The target is a BolA-like protein from Agaricomycotina.

Target sequence: MPVTTEALDAKLRAALPVAHLEIVDESSGCGENYNVLIVSEAFEGKTTLARHRLVNELLKTEIAQIHAFTQVCPSMS

Starting antibody Fv, numbered sequentially along each chain: VH: QVQLVQSGAEVKKPGASVKVSCKAFGYTFTDYIIHWVRQAPGQGLEWVGWIIVKFNYPNYAQKFQGRVTMTRDTSISTAYMELSRLRSDDTAVYYCARAEDLYPAFDIWGQGTMVTVSS VL: DIQMTQSPSSVSASVGDRVTIACRASESIDDELNWYQQRPGKAPQLLIYAADNLESGVPSRFSGSGSGTDFTLTINSLQPEDFATYYCQQSFSDPHTFGGGTKLEIK

The two are predicted to dock like this:
């Protein structure tokens, strides 16, 4: 089963306090290439690398099923 | 060659608005964040804000909140910063610079745009 | 906001000298500290990112060190083209604050 935008959205919101979340399927709806913007207070006090690692761990099952996953995890307080 | 090219110098009266453009060359514009930084004459660097180009999602320093708007047009690879209700202490050179999210250093800077606010 | 304090504010040195510039953050920023060089009338240029990583094309006489709150930029064997102002900048949290700058003058 392809990973859906709705599944990524639901999993992120269940795992993190989300201030803003945008998910773009860059594969024209095929569910293979995703770009994600995640704004969360959970990123406060973390290095940029640590934020990326946190998201990768939360979504590791989904990332394993898709061809490409790109994230932007800004530090906003 | 990778570069950012900014619009020309502006002279404005107090209370007016200014919009500075920043055109990207030689790289994928939507893969980067554009930051805006200003420098008053003889002074240091002051961060104004950023825009995440791909998502059209800006963030501003609190000092500028309510007066600054950052936008972009991906069809012409151009970012914009508009500052409203100008006052004399907004006189500065305004720079755009790019950064990645993961390595958020400003590796390419525009040449700067002088904005002078005087009566 | 994280405040960045640079010292000294200016320094005069001779060609061939070793110069060290300090930068202190008001709270820990891990290694998310960048260094820029600004020549008079020009835009800043990146020298060092993430405390100690030399940007491509920057001469090896430049080096950075530190983590947490205390950071240094070192210029070994100062050259005439190194006449400039140097800024540190934290990229750990918004706003991405800069130090006040260190003006390097060549004797």
């Amino acid at each position: 089963m392809p990973v859906t935008t709705e599944a990524l959205d639901a999993k992120l919101r269940a795992a993190l306090p989300v201030a803003h979340l945008e998910i773009v399927d860059e594969s024209s709806g095929c569910g293979e290439n995703y770009n994600v913007l995640i704004v969360s207070e959970a990123f406060e006090g973390k290095t940029t690398l640590a934020r990326h690692r946190l998201v990768n761990e939360l979504l590791k099952t989904e990332i394993a099923q898709i061809h490409a996953f790109t994230q932007v995890c800004p530090s906003m307080s | 060659q990778v570069q950012l090219v900014q619009s020309g110098a502006e002279v404005k009266k107090p209370g007016a608005s200014v919009k500075v453009s920043c055109k990207a060359f030689g790289y994928t514009f939507t893969d980067y964040i554009i930051h805006w930084v200003r420098q008053a004459p003889g002074q240091g660097l002051e961060w104004v804000g950023w825009i995440i180009v791909k998502f059209n999602y800006p963030n501003y320093a609190q000092k500028f909140q309510g007066r600054v708007t950052m936008t972009r047009d991906t069809s012409i690879s151009t970012a914009y910063m508009e500052l409203s209700r100008l006052r004399s202490d907004d006189t500065a050179v305004y720079y755009c610079a790019r950064a990645e999210d993961l390595y958020p250093a400003f590796d390419i800077w525009g040449q700067g745009t002088m904005v002078t606010v005087s009566s | 906001d994280i405040q960045m304090t640079q010292s000294p504010s200016s320094v005069s040195a001779s060609v061939g000298d070793r110069v060290t510039i300090a930068c202190r953050a008001s709270e820990s920023i891990d290694d998310e500290l960048n260094w820029y060089q600004q020549r008079p009338g020009k835009a800043p240029q990146l020298l060092i990112y993430a405390a100690d990583n030399l940007e491509s094309g920057v001469p090896s006489r430049f080096s950075g060190s530190g983590s947490g709150t205390d950071f240094t930029l070192t210029i070994n064997s100062l050259q005439p083209e190194d006449f400039a102002t140097y800024y540190c900048q934290q990229s750990f949290s918004d706003p991405h604050t800069f130090g006040g700058g260190t003006k390097l003058e060549i004797k």

All structures and outcomes described here are a model's predictions, plausible but not measured.

## Round 1: VH Tyr57

What does methionine in place of VH Tyr57, in CDR-H2, do?

Result: Predicted affinity decreases sharply. The tyrosine lies against target His20, Leu37 and Val39, and with methionine the model cannot place the antibody reliably. A flexible chain probably covers this largely hydrophobic patch less well than a ring. The starting sequence remains the working design.

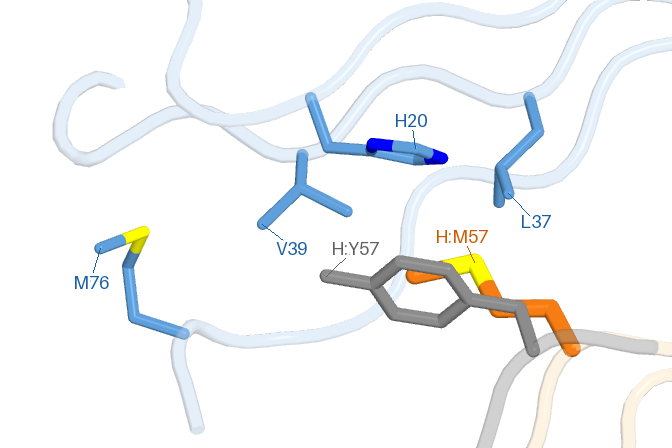
Methionine (orange) in place of VH Tyr57 (gray), with target His20, Leu37, Val39 and Met76 (blue). The close-ups each come from a single predicted structure, whose polar contacts are dashed; the discussion ignores those that don't recur across predictions.

## Round 2: VH Asn59

How does valine in place of VH Asn59, in CDR-H2, fare?

Result: The change is predicted to be deleterious and is dropped. Asparagine has no consistent contact with the target, and valine only grazes target Ser77, so the contacts do not explain the loss.

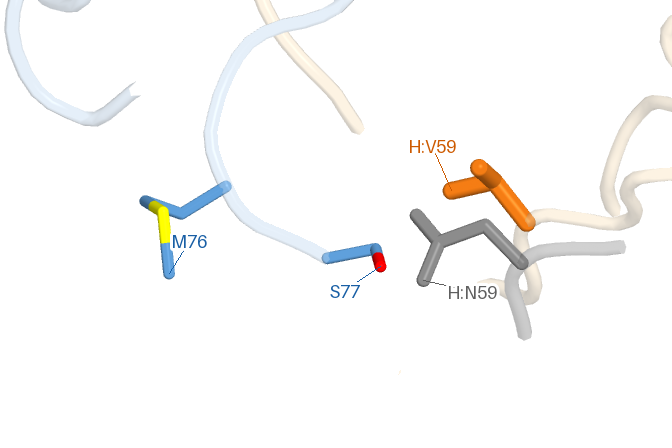
Valine in place of VH Asn59, with target Met76 and Ser77.

## Round 3: VH Tyr57

What about leucine in place of VH Tyr57?

Result: By the model, this variant is much less likely to bind. The ring that meets target His20, Leu37 and Val39 is gone, and no dependable complex emerges. Leucine and methionine are both hydrophobic, which suggests that the patch also needs tyrosine's size or flat shape.

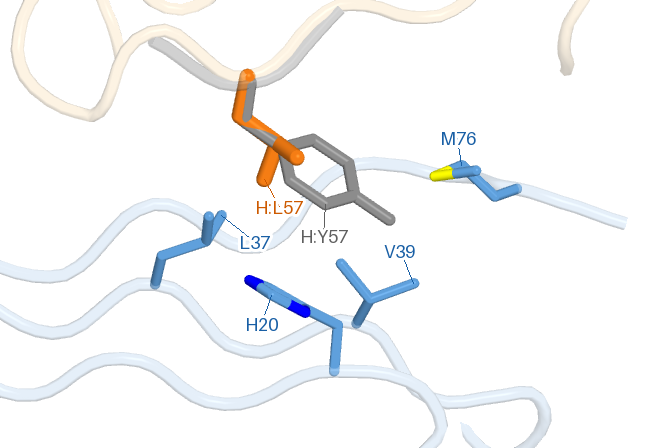
Leucine in place of VH Tyr57, overlaid on the earlier design's pose, with target His20, Leu37, Val39 and Met76.

## Round 4: VH Phe55

What follows from glycine in place of VH Phe55, in CDR-H2?

Result: A large decrease in affinity is predicted. Phenylalanine spans the target's strands at Glu22, Val24, Asn35, Val36 and Leu37, whereas the glycine variant has no clear binding position. Glycine removes that broad cover and may also loosen the loop.

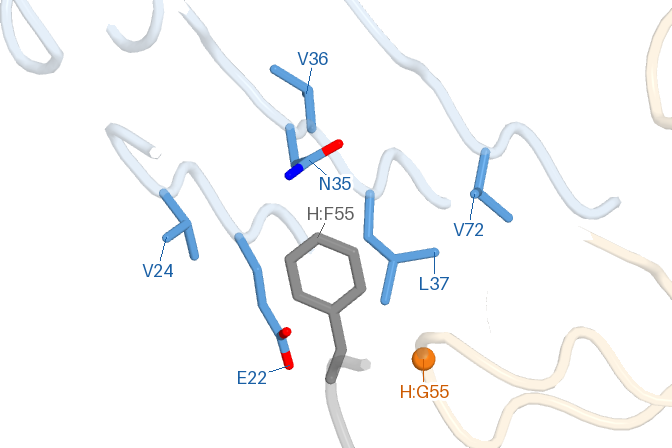
Glycine in place of VH Phe55, with target Glu22, Val24, Asn35, Val36, Leu37 and Val72.

## Round 5: VL Phe92

What is the effect of glutamate in place of VL Phe92, in CDR-L3?

Result: Predicted affinity decreases. Phenylalanine rests on the target loop of Gly45, Lys46 and Thr47, and its backbone hydrogen-bonds to target Arg51. With glutamate, the complex becomes uncertain. Any attraction to the nearby positive charges apparently fails to make up for the ring.

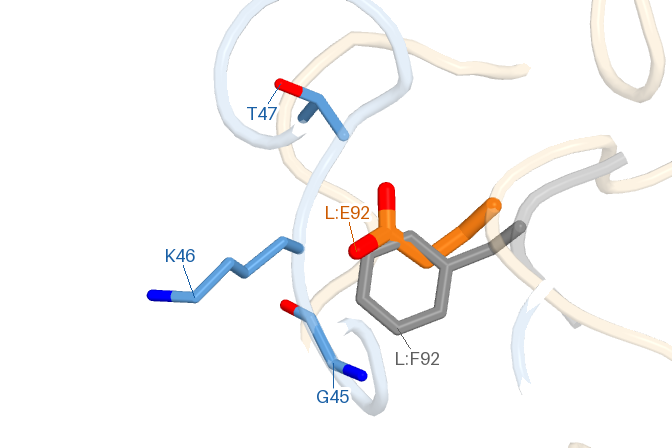
Glutamate in place of VL Phe92, with target Gly45, Lys46 and Thr47.

## Round 6: VH Phe55

How does the design respond to aspartate in place of VH Phe55?

Result: This is predicted to be strongly deleterious. The model no longer settles on a complex. Like glycine, aspartate cannot supply the ring's coverage of target Val24, Leu37 and their neighbours, and it may also be repelled by target Glu22.

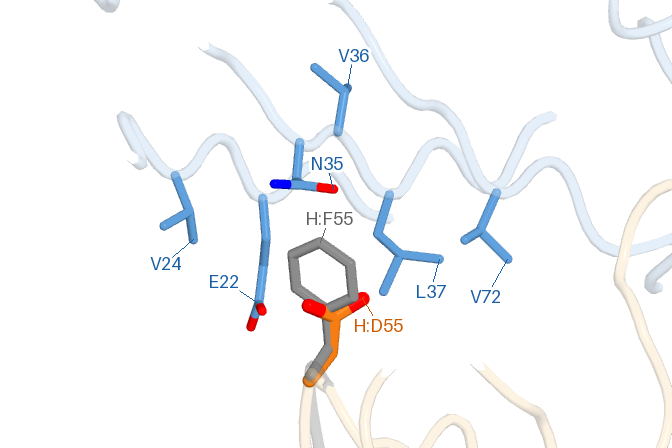
Aspartate in place of VH Phe55, overlaid on the earlier design's pose, with target Glu22, Val24, Asn35, Val36, Leu37 and Val72.

## Round 7: VH Ile52

What happens with leucine in place of VH Ile52, in CDR-H2?

Result: Binding becomes far less likely, by the model. Isoleucine sits against target Val72 and Pro74, while the leucine variant cannot be positioned with confidence. The side chains are isomers, so the fit seems to depend on where the chain branches.

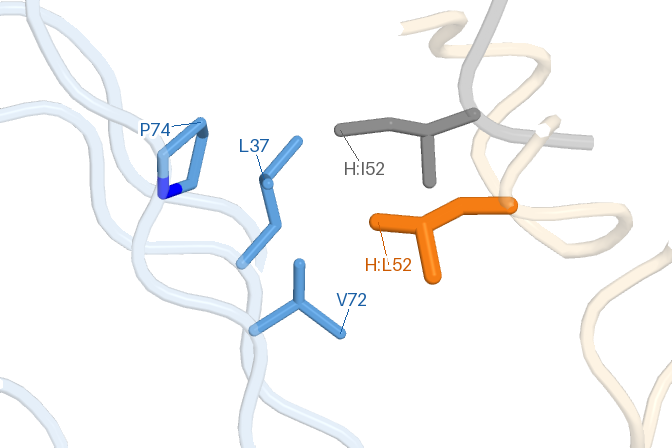
Leucine in place of VH Ile52, with target Leu37, Val72 and Pro74.

## Round 8: VH Asp101

What does phenylalanine in place of VH Asp101, in CDR-H3, do?

Result: Predicted affinity increases, and the change enters the working design. Aspartate touches target Val72 and hydrogen-bonds to target His52 and the backbone of Cys73. Phenylalanine gives up those bonds and lies against target Thr70 and Val72, while VH Phe55 now reaches Val72 too. Covering this strand with a ring is probably worth more than bonds that require drawing a charge out of water.

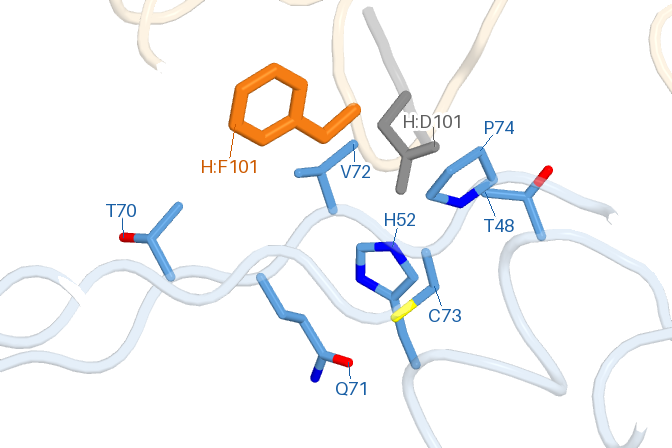
Phenylalanine in place of VH Asp101, with target residues including His52, Thr70, Val72 and Cys73.

## Round 9: VL Phe92

How does tryptophan in place of VL Phe92 fare?

Result: Predicted affinity decreases steeply. Phenylalanine's fit against target Gly45, Lys46 and Thr47 gives way to an unreliable complex. Together with the glutamate result, this suggests a site suited to a nonpolar ring of modest size.

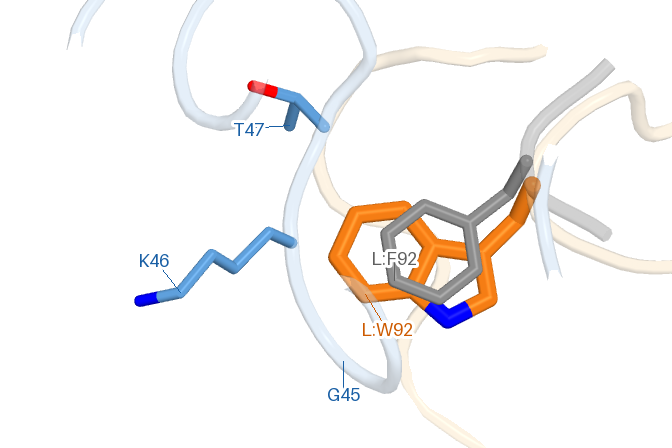
Tryptophan in place of VL Phe92, with target Gly45, Lys46 and Thr47.

## Round 10: VL Ser93

What comes of leucine in place of VL Ser93, in CDR-L3?

Result: The model rates the variant much less likely to bind. Serine only brushes target Ser75, yet leucine leaves the antibody's placement in doubt. So faint a contact explains little, though the added bulk might disturb the loop.

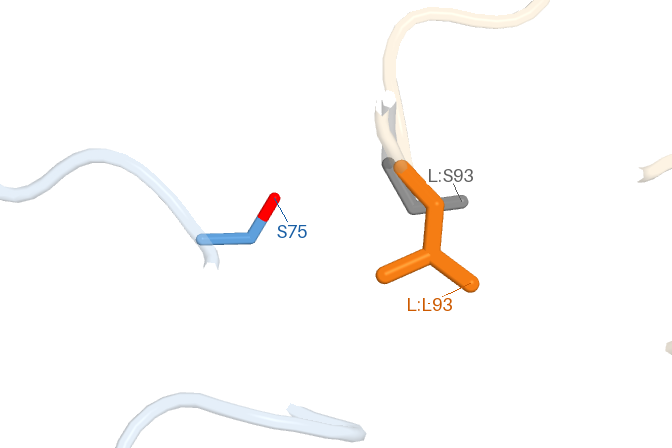
Leucine in place of VL Ser93, overlaid on the earlier design's pose, with target Ser75.

## Round 11: VL Ser91

What about aspartate in place of VL Ser91, also in CDR-L3?

Result: A strongly deleterious effect is predicted. Serine lightly touches target Thr48, and aspartate makes no lasting contact. Elsewhere, VH Ile52 loses target Pro74 and VH Phe55 loses target Val72, so a poorly accommodated charge may be shifting the wider interface.

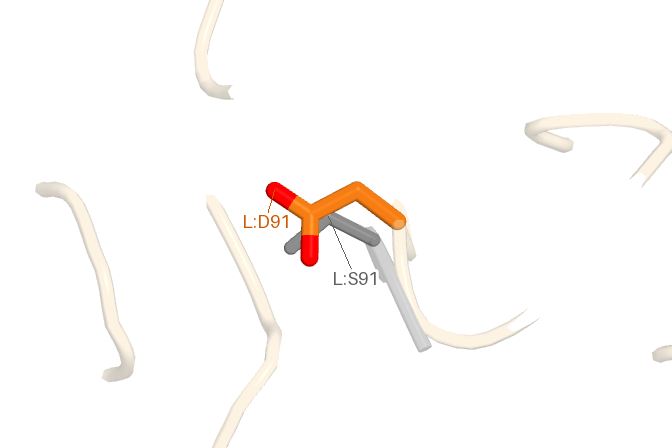
Aspartate in place of VL Ser91, with no target residue near enough to be drawn.

## Round 12: VL Asp94

What happens with tyrosine in place of VL Asp94, in CDR-L3?

Result: Predicted affinity increases greatly, and the change joins VH Phe101 in the working design. Aspartate meets only target Ser77. Tyrosine extends along target Ser75, Met76 and Ser77 and hydrogen-bonds to the Ser75 backbone. VL Phe92 loses its contact with target Lys46 and its backbone bond to target Arg51, but the broader hold on the target's C-terminal end appears to outweigh this.

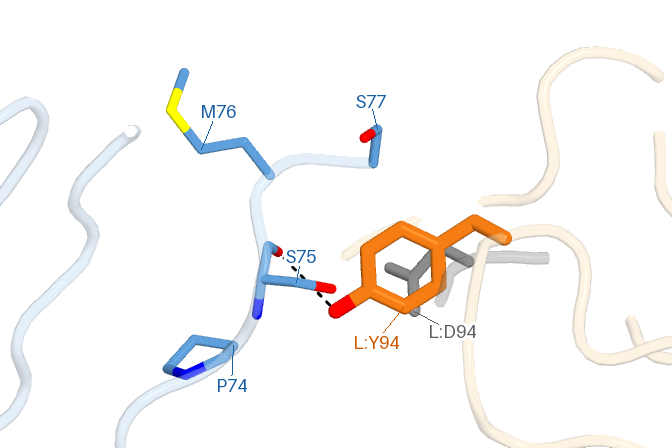
Tyrosine in place of VL Asp94, with target Pro74, Ser75, Met76 and Ser77.

## Round 13: VH Phe55

What is the effect of tryptophan in place of VH Phe55?

Result: The change is predicted to be highly deleterious. In the working design, phenylalanine fits among target Glu22, Asn35, Val36, Leu37 and Val72, but tryptophan yields no trustworthy arrangement. Since glycine and aspartate also fare badly, the site probably needs a ring but lacks room for a larger one.

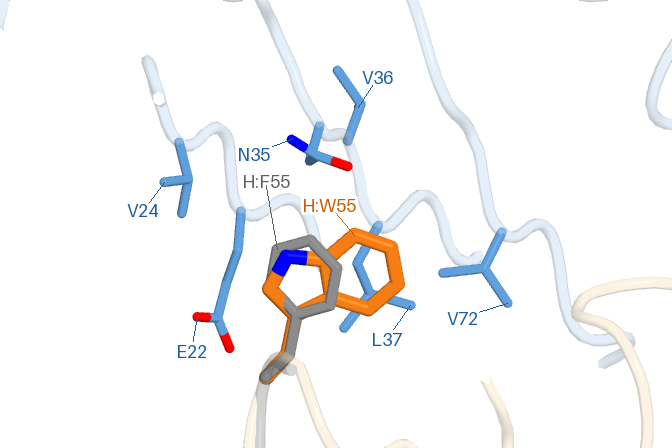
Tryptophan in place of VH Phe55, overlaid on the earlier design's pose, with target Glu22, Val24, Asn35, Val36, Leu37 and Val72.

## Round 14: VH Ile52

How does alanine in place of VH Ile52 fare?

Result: Modelled affinity decreases sharply. Alanine keeps neither of isoleucine's partners, target Val72 and Pro74. VH Phe55 also loses target Val72, and VL Tyr94 loses its contact and hydrogen bond with target Ser75, although VL Phe92 regains target Lys46. Given the leucine result, both the bulk and the shape of isoleucine seem to matter.

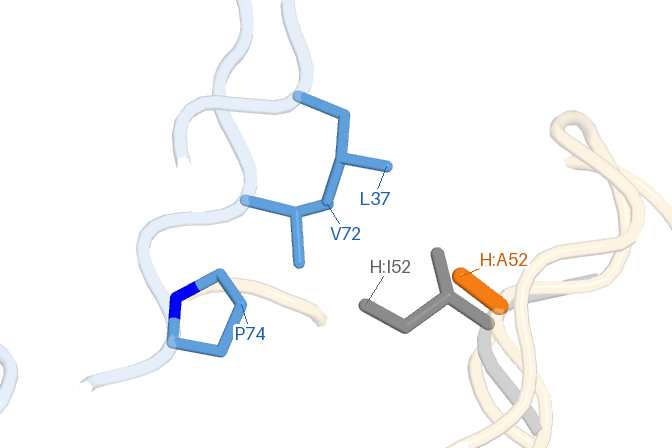
Alanine in place of VH Ile52, with target Leu37, Val72 and Pro74.

## Round 15: VL Tyr94

What does asparagine in place of VL Tyr94 do?

Result: The variant is less likely to bind, by the model. Asparagine keeps the hydrogen bond to the target Ser75 backbone but loses the packing along Ser75, Met76 and Ser77. VL Phe92 recovers target Lys46 and Arg51, apparently too little to offset the missing ring.

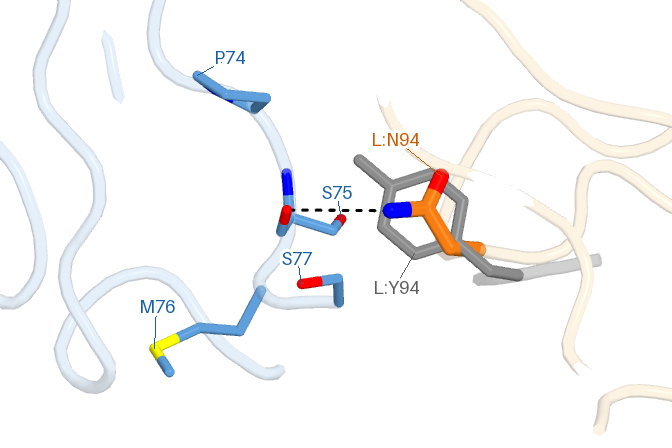
Asparagine in place of VL Tyr94, with target Pro74, Ser75, Met76 and Ser77.

## Round 16: VL Tyr94

What about histidine in place of VL Tyr94?

Result: Predicted affinity decreases by a large margin. Histidine bonds to the target Ser75 backbone, its own backbone bonds to target Ser75 and Ser77, and VL Phe92 again recovers target Lys46 and Arg51. Tyrosine's packing is lost, however, and seems to matter more than these bonds. The contacts do not show why histidine costs more than asparagine.

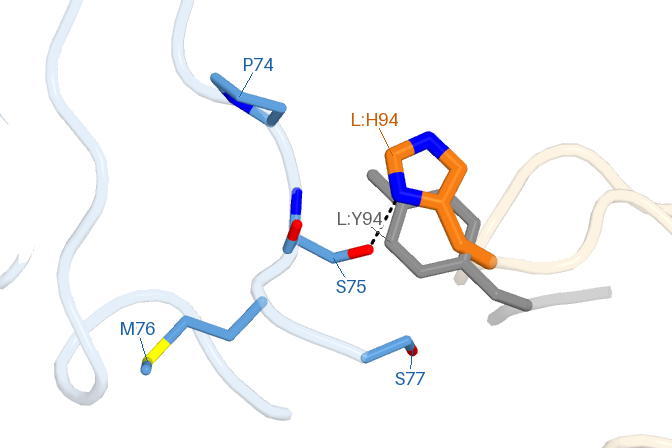
Histidine in place of VL Tyr94, with target Pro74, Ser75, Met76 and Ser77.

## Round 17: VH Lys54

What follows from arginine in place of VH Lys54, in CDR-H2?

Result: The model predicts a deleterious effect. Both side chains form a salt bridge with target Glu26, and both touch and hydrogen-bond to target Asn35, leaving the difference unexplained.

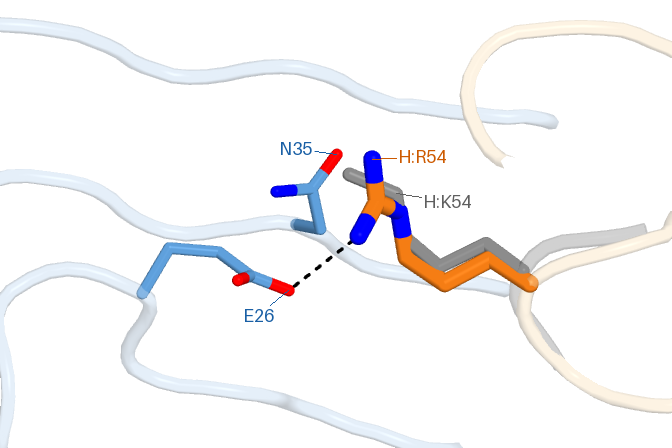
Arginine in place of VH Lys54, with target Glu26 and Asn35.

## Round 18: VH Trp50

How does the design respond to phenylalanine in place of VH Trp50, in CDR-H2?

Result: Binding is predicted to be far less likely. Tryptophan rests against target Pro74, and with phenylalanine the model finds no convincing complex. Proline often stacks on aromatic faces, and the smaller ring may offer too little surface.

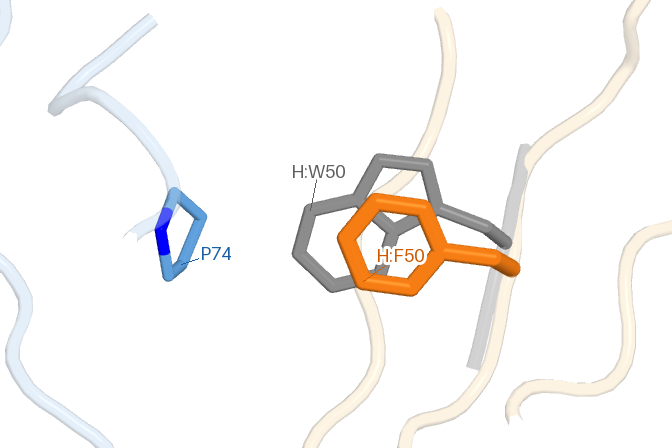
Phenylalanine in place of VH Trp50, with target Pro74.

## What the predictions favor

The best design carries phenylalanine in place of VH Asp101 and tyrosine in place of VL Asp94. Its interface is modelled with confidence, and its predicted affinity is far higher than at the start.

Final sequence: VH: QVQLVQSGAEVKKPGASVKVSCKAFGYTFTDYIIHWVRQAPGQGLEWVGWIIVKFNYPNYAQKFQGRVTMTRDTSISTAYMELSRLRSDDTAVYYCARAEFLYPAFDIWGQGTMVTVSS VL: DIQMTQSPSSVSASVGDRVTIACRASESIDDELNWYQQRPGKAPQLLIYAADNLESGVPSRFSGSGSGTDFTLTINSLQPEDFATYYCQQSFSYPHTFGGGTKLEIK

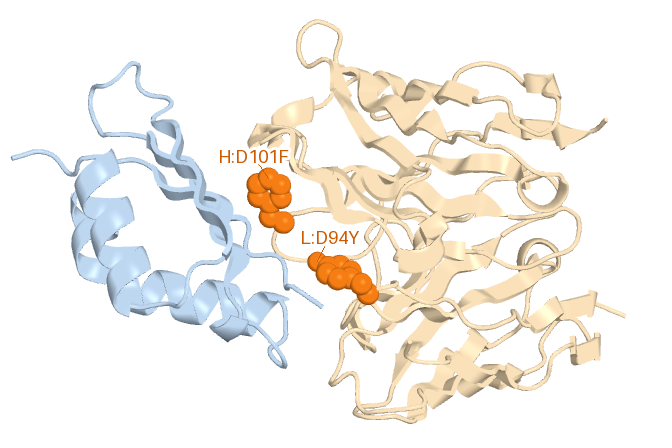
The final complex, with the target in pale blue, the antibody in pale orange, and the changed side chains VH Phe101 and VL Tyr94 as orange spheres.

The predictions favor closely fitted aromatic and hydrophobic side chains over the target's strands and C-terminal end. In VH, that means Tyr57 on target His20, Leu37 and Val39, Phe55 around target Leu37 and Val72, Ile52 on target Val72 and Pro74, Trp50 on target Pro74, and Phe101 on target Thr70 and Val72. In VL, it means Phe92 on target Gly45 and Thr47, and Tyr94 along target Ser75 to Ser77.

Polar contacts come from VH Lys54 with target Glu26 and Asn35, and from VL Glu32 with target Thr48. VL Asp30, VH Leu102 and VH Pro104 meet the target between Thr47 and His52, though these positions, like VL Glu32, are untested.

The predictions argue against removing or resizing the interface rings, reshaping VH Ile52, or trading packing for hydrogen bonds at VL Tyr94. They also disfavor arginine at VH position 54, valine at VH position 59, aspartate at VL position 91 and leucine at VL position 93, so neither a conservative change nor a position with little target contact should be assumed safe.